A tryptophan sits on a helix lined with acidic side chains, close to a short strand and a glycine-bearing loop. This is the site a two-helix, 64-residue minibinder faces on our target, a HicB-like antitoxin domain-containing protein. Nothing here has been measured at the bench: both the structures and the effects on binding are computed.

Target sequence: MRLIYPACFYPSEDGYTVVFPDLPGCVTEGDTLPEAMDMAIDAASGWLLSEVEENKQLPKATNIKNVIPNEYENGFVSLIGVDLDEYSQKHGNKAVKKTLTIPAWLNTIAEENNVNFSQVLQSALKDQLGI

Starting binder: NKERLELFLANAERNFAVLQRQYERIRERAGTNESAQERLERIEEDMEPTFERIIELEEKLEEQ

The predicted pose of the binder on its target:
Amino acid sequence: MRLIYPACFYPSEDGYTVVFPDLPGCVTEGDTLPEAMDMAIDAASGWLLSEVEENKQLPKATNIKNVIPNEYENGFVSLIGVDLDEYSQKHGNKAVKKTLTIPAWLNTIAEENNVNFSQVLQSALKDQLGI
Amino acid sequence: NKERLELFLANAERNFAVLQRQYERIRERAGTNESAQERLERIEEDMEPTFERIIELEEKLEEQ
């Protein structure tokens, strides 16, 4: 699902503040314009995905010609495109089945202690990957 | 489900922090400037739905 919304960019001493007029409370910032753009895509993606997963109706995008960047000084407008399917998969919890083998003695002990194999595996992977 | 809710909470908290920082910057410069007070009010209006969203997400996480 690909969506496009206008965003207002406001330069400051520390970089750029980005505000989405159609997405209430959706704001972000970046130290440089490229970073602010990346942060804007991420913020809008998260905001919109949250609405979609709660079965809420998404706001209509205002035509860029009608957007007035007047919340702060020196504002300008840009279109921000997001890909919710890509964002969902990148931050997804979609389960993938893995078939593994472990020593029988270890399996017996784990089962006797009511171990959740999936949770243990996920924790170990996150630790090894530093995530 | 829980990890997704944590993602959305983190996003909402980041958005709120941005609004707080912008509010603080303008307040420090504003004094009694009427134009600056109008900006502060607009920021407060954006902060309200973000704060309500944080509360909603925290409640959903407690139900997990």
């Amino acid at each position: 699902m690909r969506l496009i919304y206008p965003a207002c960019f406001y330069p400051s001493e520390d970089g750029y503040t980005v505000v989405f007029p159609d997405l209430p409370g959706c704001v972000t910032e970046g130290d440089t314009l490229p970073e602010a753009m990346d942060m804007a895509i991420d913020a809008a993606s998260g905001w919109l995905l949250s609405e979609v997963e709660e079965n809420k109706q998404l706001p209509k995008a205002t035509n860029i010609k009608n957007v007035i960047p007047n919340e702060y000084e020196n504002g300008f407008v840009s279109l921000i495109g997001v890909d919710l399917d890509e964002y969902s998969q990148k931050h997804g919890n979609k389960a993938v089945k893995k078939t593994l083998t472990i020593p029988a003695w270890l399996n017996t002990i784990a089962e006797e202690n009511n171990v959740n194999f999936s949770q243990v595996l996920q924790s170990a992977l996150k630790d090894q990957l530093g995530i | 489900n829980k990890e997704r809710l944590e993602l959305f909470l983190a996003n909402a908290e980041r958005n709120f922090a941005v609004l707080q920082r912008q509010y603080e910057r303008i307040r420090e410069r504003a004094g009694t400037n009427e134009s600056a007070q109008e900006r502060l009010e607009r920021i407060e209006e954006d902060m309200e739905p973000t704060f309500e969203r944080i509360i909603e997400l925290e409640e959903k996480l407690e139900e997990q």

Each step makes replacements in the template, the best design so far. Target residues are always labelled as such, and all others belong to the binder.

Step 1. What do F8->Y, N15->S, R21->K and A30->Q do on the first helix?

Result: Together they are predicted to improve binding, and this becomes the template. Y8 still rests on target L49 and S50, and its hydroxyl adds a hydrogen bond to target E53. Where N15 leaned on target V27, S15 hydrogen-bonds to the backbone of target G25 and V27, a job suited to a short polar side chain. K21 keeps the salt bridge to target E29 and adds one to target D14, while position 30 makes no lasting contact. No single replacement can take the credit.

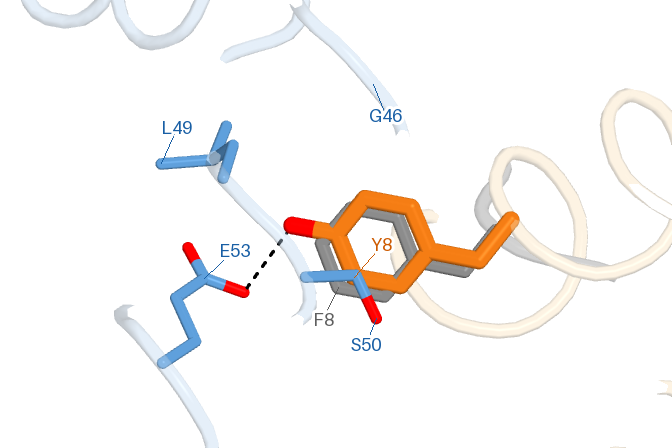
F8->Y beside target G46, L49, S50 and E53, with the old side chain gray, the new one orange and target residues blue. These views use one predicted model apiece and draw its polar contacts as dashes; the text counts only contacts that most of the models share.

Step 2. How do S35->E and T50->A fare on the second helix?

Result: The pair is predicted to improve binding and is kept. T50 only grazed target G25, whereas A50 settles against it. P49 also reaches that glycine, and R53 now lies on the tryptophan, target W47. E35 lands near the like-charged target E73, so the closer fit of alanine seems the likelier cause, though it is not tested alone.

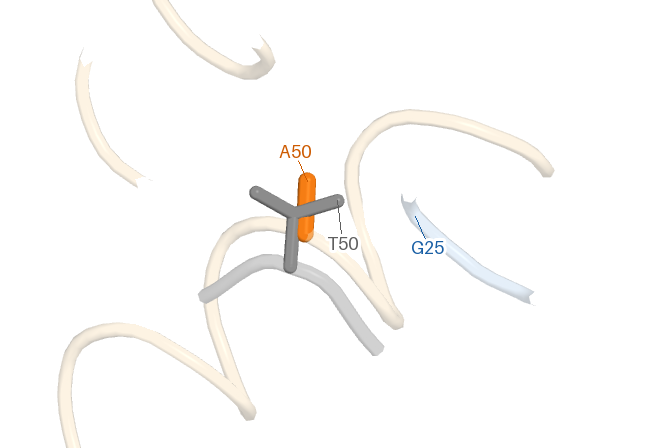
T50->A beside target G25.

Step 3. What happens with L19->R and E35->D?

Result: They are predicted to impair binding, so the template stands. R19 keeps leucine's contact with target V27 and gains a salt bridge to target E71, while D35 leaves target E73. However, P49 and A50 come off target G25, and R39 loses its salt bridge to target E73. The long arginine may be wedging the second helix away.

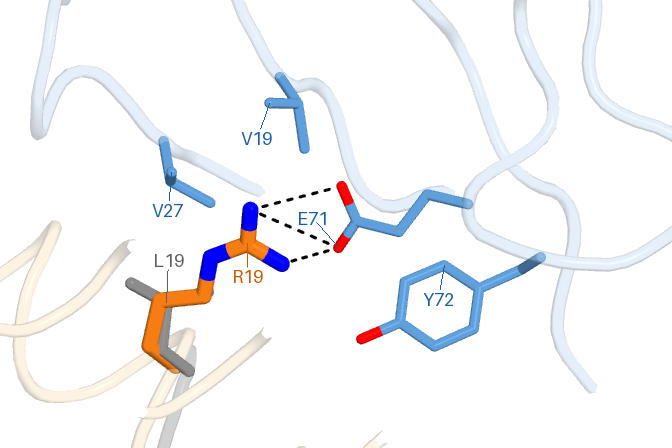
L19->R among target V19, V27, E71 and Y72.

Step 4. And L19->A on its own?

Result: Alanine is predicted to improve binding and joins the template. It only brushes target V27, but D46 now packs there, although R4 and P49 each give up some packing. Read alongside the arginine trial, this suggests that a small residue at 19 leaves room for the second helix to approach.

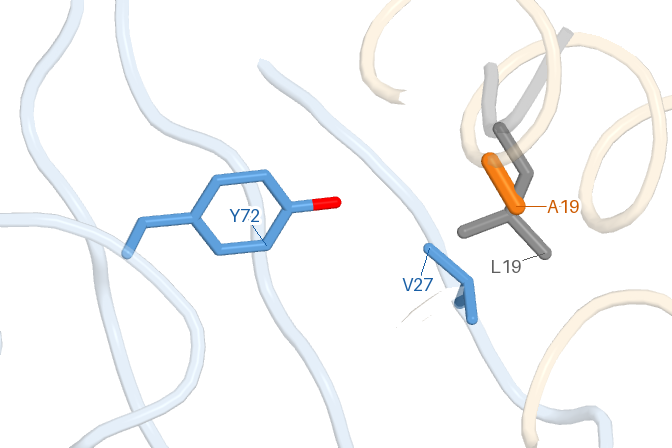
L19->A near target V27 and Y72.

Step 5. What does P49->A do?

Result: Predicted binding is about the same, and proline stays. Alanine generally suits a helix better, but either residue rests on target P24 and no other contact shifts.

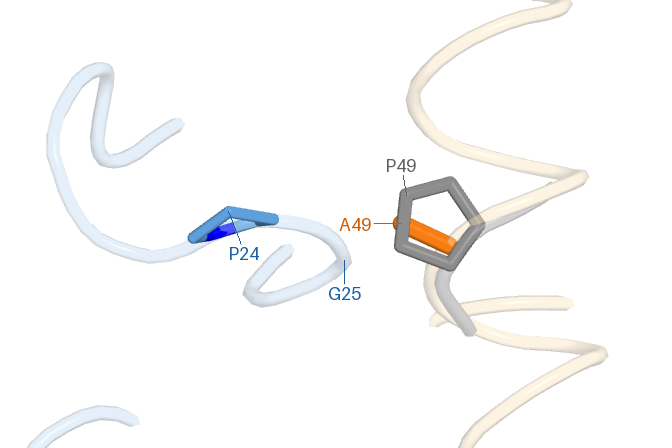
P49->A beside target P24 and G25.

Step 6. What comes of N11->Q with K60->R?

Result: There is little change in predicted binding, and neither is kept. The longer Q11 hydrogen-bonds to target D42 and Y87, which N11 scarcely reached. R60 retains the salt bridge to target E54 and adds packing. Exposed polar groups already bond to water, which may be why the new contacts earn so little.

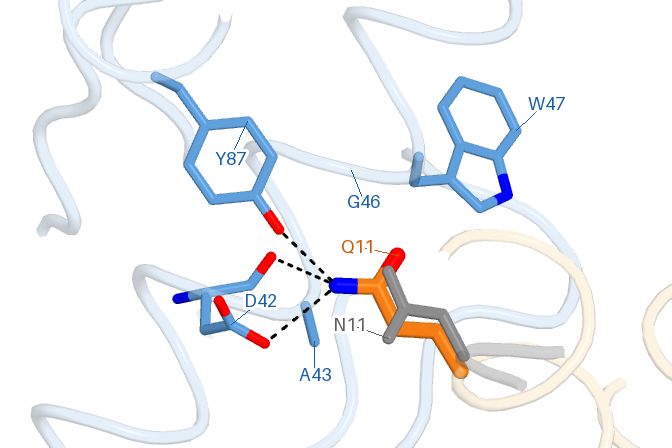
N11->Q among target D42, A43, G46, W47 and Y87.

Step 7. How about E3->D, R4->I, R29->L and E56->N?

Result: This set is predicted to impair binding and is dropped. R4 had a salt bridge to target E53 and hydrogen bonds to target S88; isoleucine can make neither and lies against target H91 instead. N56 escapes the like charge of target E54 but loses a salt bridge to target K56. Contacts at 3 and 29 hardly change, making the lost arginine a plausible, unproven cause.

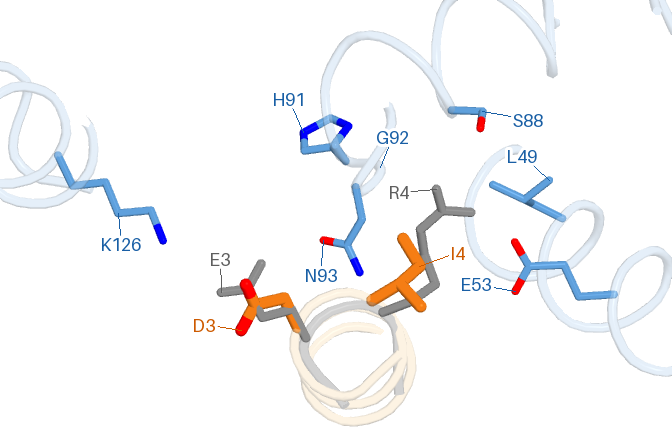
R4->I and E3->D near target L49, E53, S88, H91 and N93.

Step 8. What follows from N1->D, Y8->F and V18->I?

Result: Binding is predicted to hold level, and the template is unchanged. F8 gives up the hydrogen bond to target E53 and the contact with target G46. I18 covers target V27, T28 and E29 as valine does, and D1 loses a faint contact with target N93. Unless the effects cancel, the hydroxyl at 8 looks dispensable.

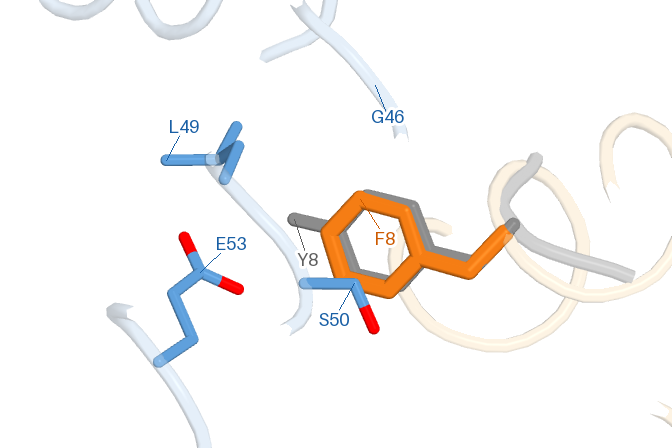
Y8->F beside target G46, L49, S50 and E53.

Step 9. What is the effect of R53->Y and E56->Q?

Result: They are predicted to impair binding severely and are discarded. R53 does three jobs, lying on target W47, hydrogen-bonding to target S50 and pairing with target E51. Tyrosine hydrogen-bonds to target S50 and E54, but supplies neither the charge nor the tryptophan contact. Q56 has no lasting partner, and A50 slips off target G25.

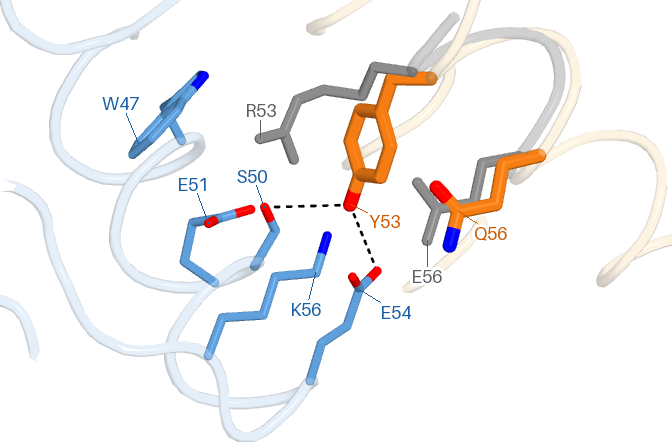
R53->Y and E56->Q facing target W47, S50, E51, E54 and K56.

Step 10. Where do I26->Q, A50->V and R53->A lead?

Result: The trio is predicted to impair binding greatly, and the template stays. Q26 leaves the ring of target Y72, and A53 loses all of arginine's contacts. V50 still meets target G25, but S15 loses its hydrogen bond there, perhaps through crowding. Any of the three could contribute.

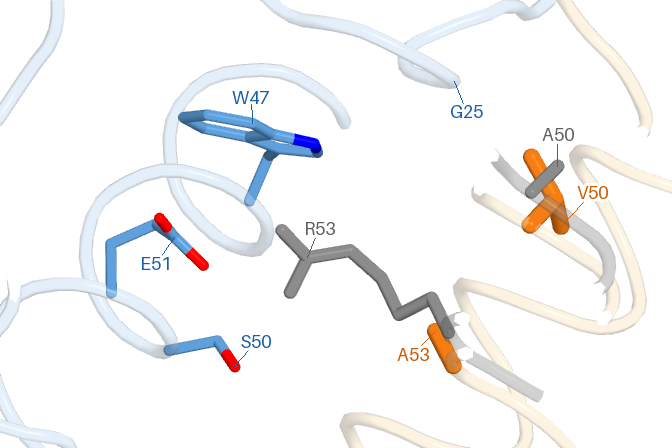
R53->A and A50->V near target G25, W47, S50 and E51.

Step 11. What about R14->M, V18->N, R42->Y and P49->Q?

Result: These are predicted to impair binding sharply, and none is kept. In the template, the four positions rest on target M39, the strand around V27, E71 and P24, respectively. The variant cannot be placed reliably on the target, so there are no new contacts to explain the loss.

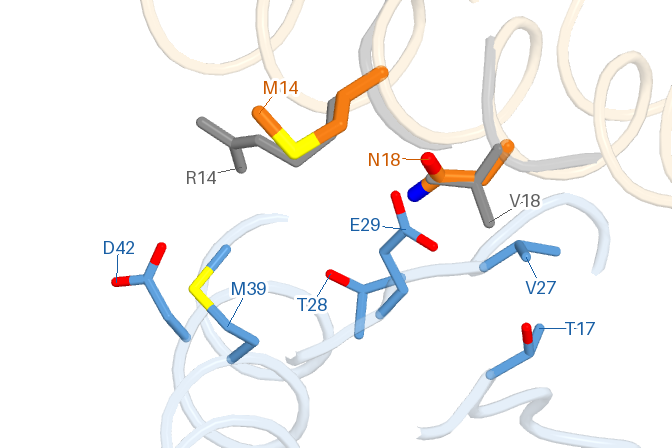
V18->N and R14->M with target T17, V27, T28, E29, M39 and D42.

Step 12. How do F51->N, E56->K and L57->F play out?

Result: They are predicted to improve binding, and all enter the template. E56 sat near the like-charged target E54, whereas the new lysine forms salt bridges with target E51 and E54, at the price of being near target K56. F57 reaches target S50, which leucine did not, and position 51 stays out of the interface. The charge reversal plausibly suits this acidic patch, though the ring may help too.

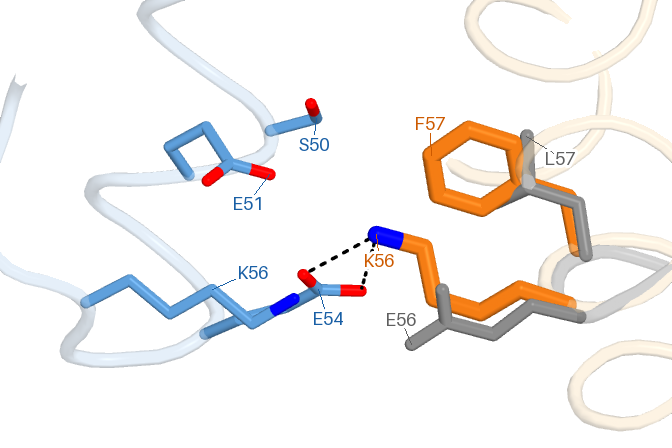
E56->K and L57->F facing target S50, E51, E54 and K56.

Step 13. What do F16->Y, V18->S and K60->R bring?

Result: The combination is predicted to impair binding and is set aside. S18 keeps valine's neighbours and adds a hydrogen bond to target E29, R60 pairs with target E54, and position 16 remains off the target. Against those gains, R14 loses its packing on target M39, as does binder K56 on target E54. The contacts alone do not identify the cause.

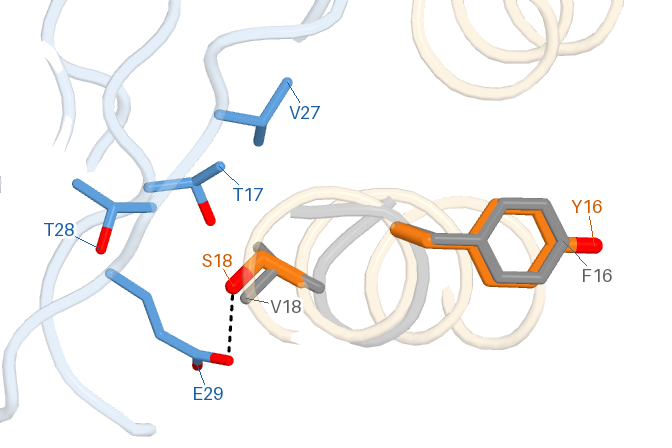
V18->S and F16->Y with target T17, V27, T28 and E29.

Step 14. What if V18->S comes with N11->Q and Q22->L?

Result: Predicted binding scarcely moves, so the template remains. S18 again hydrogen-bonds to target E29, and Q11 to target D42 and Y87. L22 keeps glutamine's contact with target Y72 and adds target T17, while R39 lets go of target E73. Gains and losses may be cancelling.

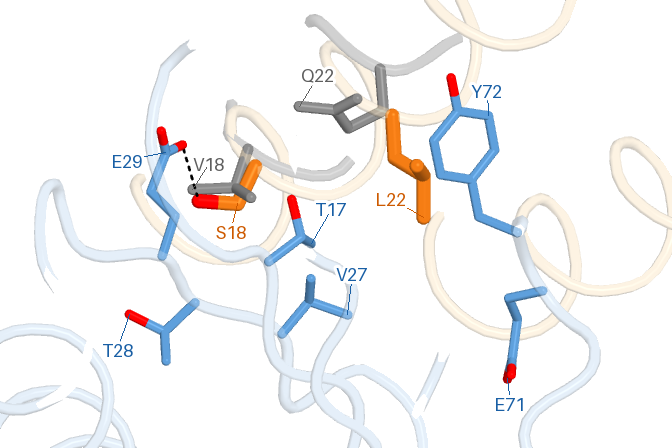
V18->S and Q22->L near target T17, V27, T28, E29, E71 and Y72.

Step 15. How does the binder take R4->H, I43->Y, P49->S and F57->N?

Result: The four are predicted to impair binding and are not carried forward. H4 hydrogen-bonds to target E53 but lacks arginine's salt bridge and its link to target S88. Y43 moves from target E71 and Y72 to target T17 and V19, and both Q22 and I26 lose target Y72. N57 no longer reaches target S50, while S49 still touches target P24. The cost could be spread over several sites.

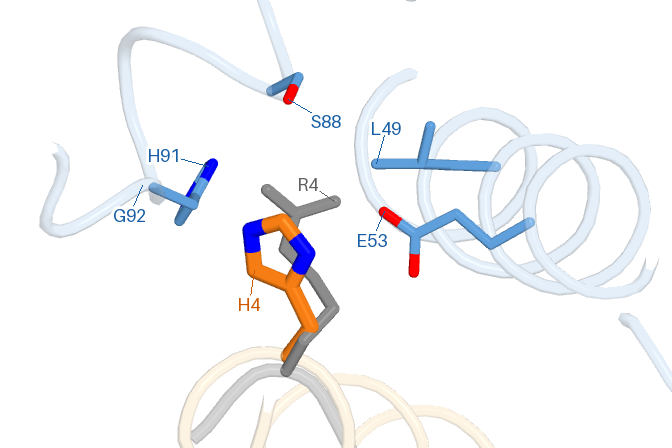
R4->H near target L49, E53, S88, H91 and G92.

Step 16. What happens with R39->H, R42->H, A50->K and R53->Y?

Result: This group is predicted to impair binding heavily, leaving the template in place. H39 trades a salt bridge to target E73 for contacts with target E71 and Y72, and H42 loses the backbone hydrogen bond to target N70. K50 stretches from target G25 to V27, apparently displacing D46. Y53 hydrogen-bonds to target E51 but again misses target W47.

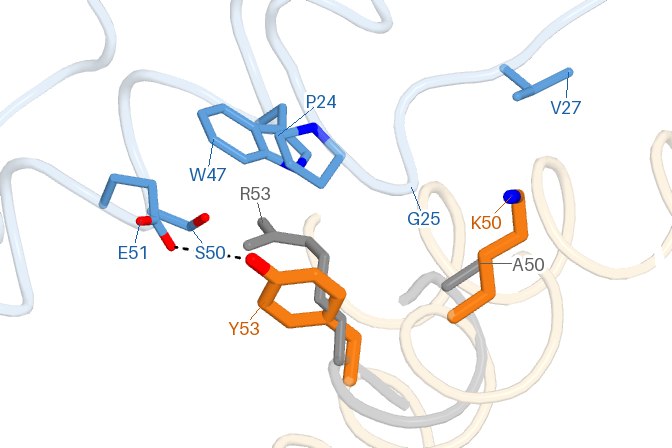
R53->Y and A50->K with target P24, G25, V27, W47, S50 and E51.

Step 17. What does N11->Q do alone?

Result: It is predicted to leave binding much as it was, and asparagine stays. Q11 gains its hydrogen bonds to target D42 and Y87, but R14 loses its salt bridge to that same aspartate, possibly an even trade.

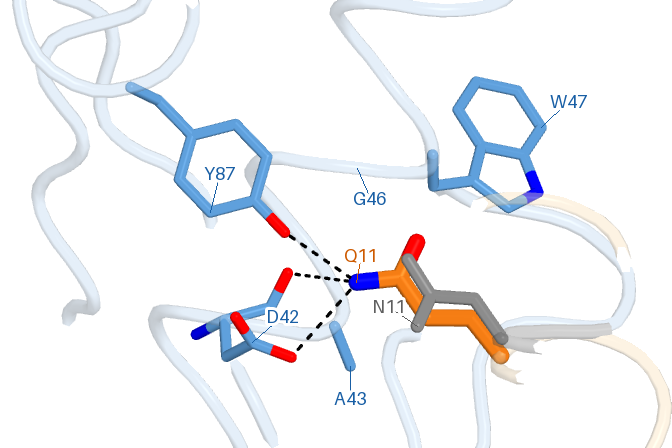
N11->Q beside target D42, A43, G46, W47 and Y87.

Step 18. What does V18->S do alone?

Result: Serine is predicted to impair binding, so valine stays. S18 touches the same target V27, T28 and E29 and adds a hydrogen bond to the glutamate, but that apparently cannot make up for valine's nonpolar surface. This could explain step 13, and suggests that the other replacements compensate in step 14.

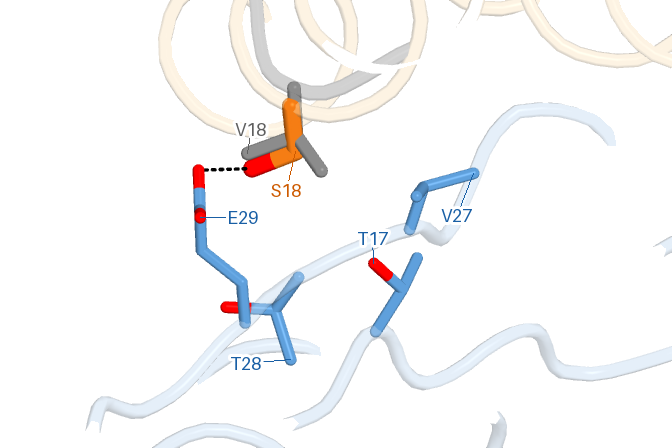
V18->S beside target T17, V27, T28 and E29.

The best design is the template from step 12, which also carries steps 1, 2 and 4. It is predicted to bind far better than the start, and its modelled interface is confident.

Final binder: NKERLELYLANAERSFAVAQKQYERIRERQGTNEEAQERLERIEEDMEPANERIIKFEEKLEEQ

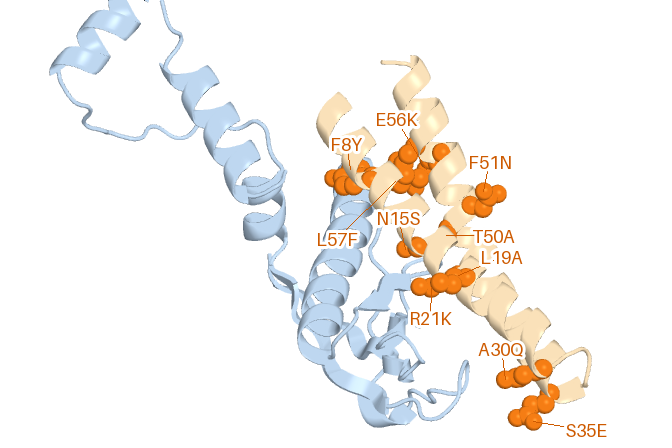
The whole final complex, with the target pale blue, the binder pale orange and side chains that differ from the start as orange spheres.

What does this target want? The predictions favor positive side chains along its acidic helix: R4 at target E53, K56 at target E51 and E54, and R53 lying across target W47 to reach E51. Every variant lacking R53 is predicted to bind far worse, although each carries other replacements too. Aromatic rings fit beside these charges, with tyrosine or phenylalanine at 8 and phenylalanine at 57 around target S50.

Near target G25 and V27, the predictions favor small residues: serine at 15 and alanine at 19 and 50, with only 19 tested alone. Position 18 prefers a branched nonpolar side chain on the target strand, and the favored design keeps I26 and I43 against target Y72. Positions 11 and 60 tolerate conservative replacements, and 49 accepts alanine.

The things to avoid, by these predictions, are bulk at 19 or 50, loss of the arginines at 4 and 53, and a small polar residue at 18. An extra hydrogen bond is not enough by itself to improve predicted binding.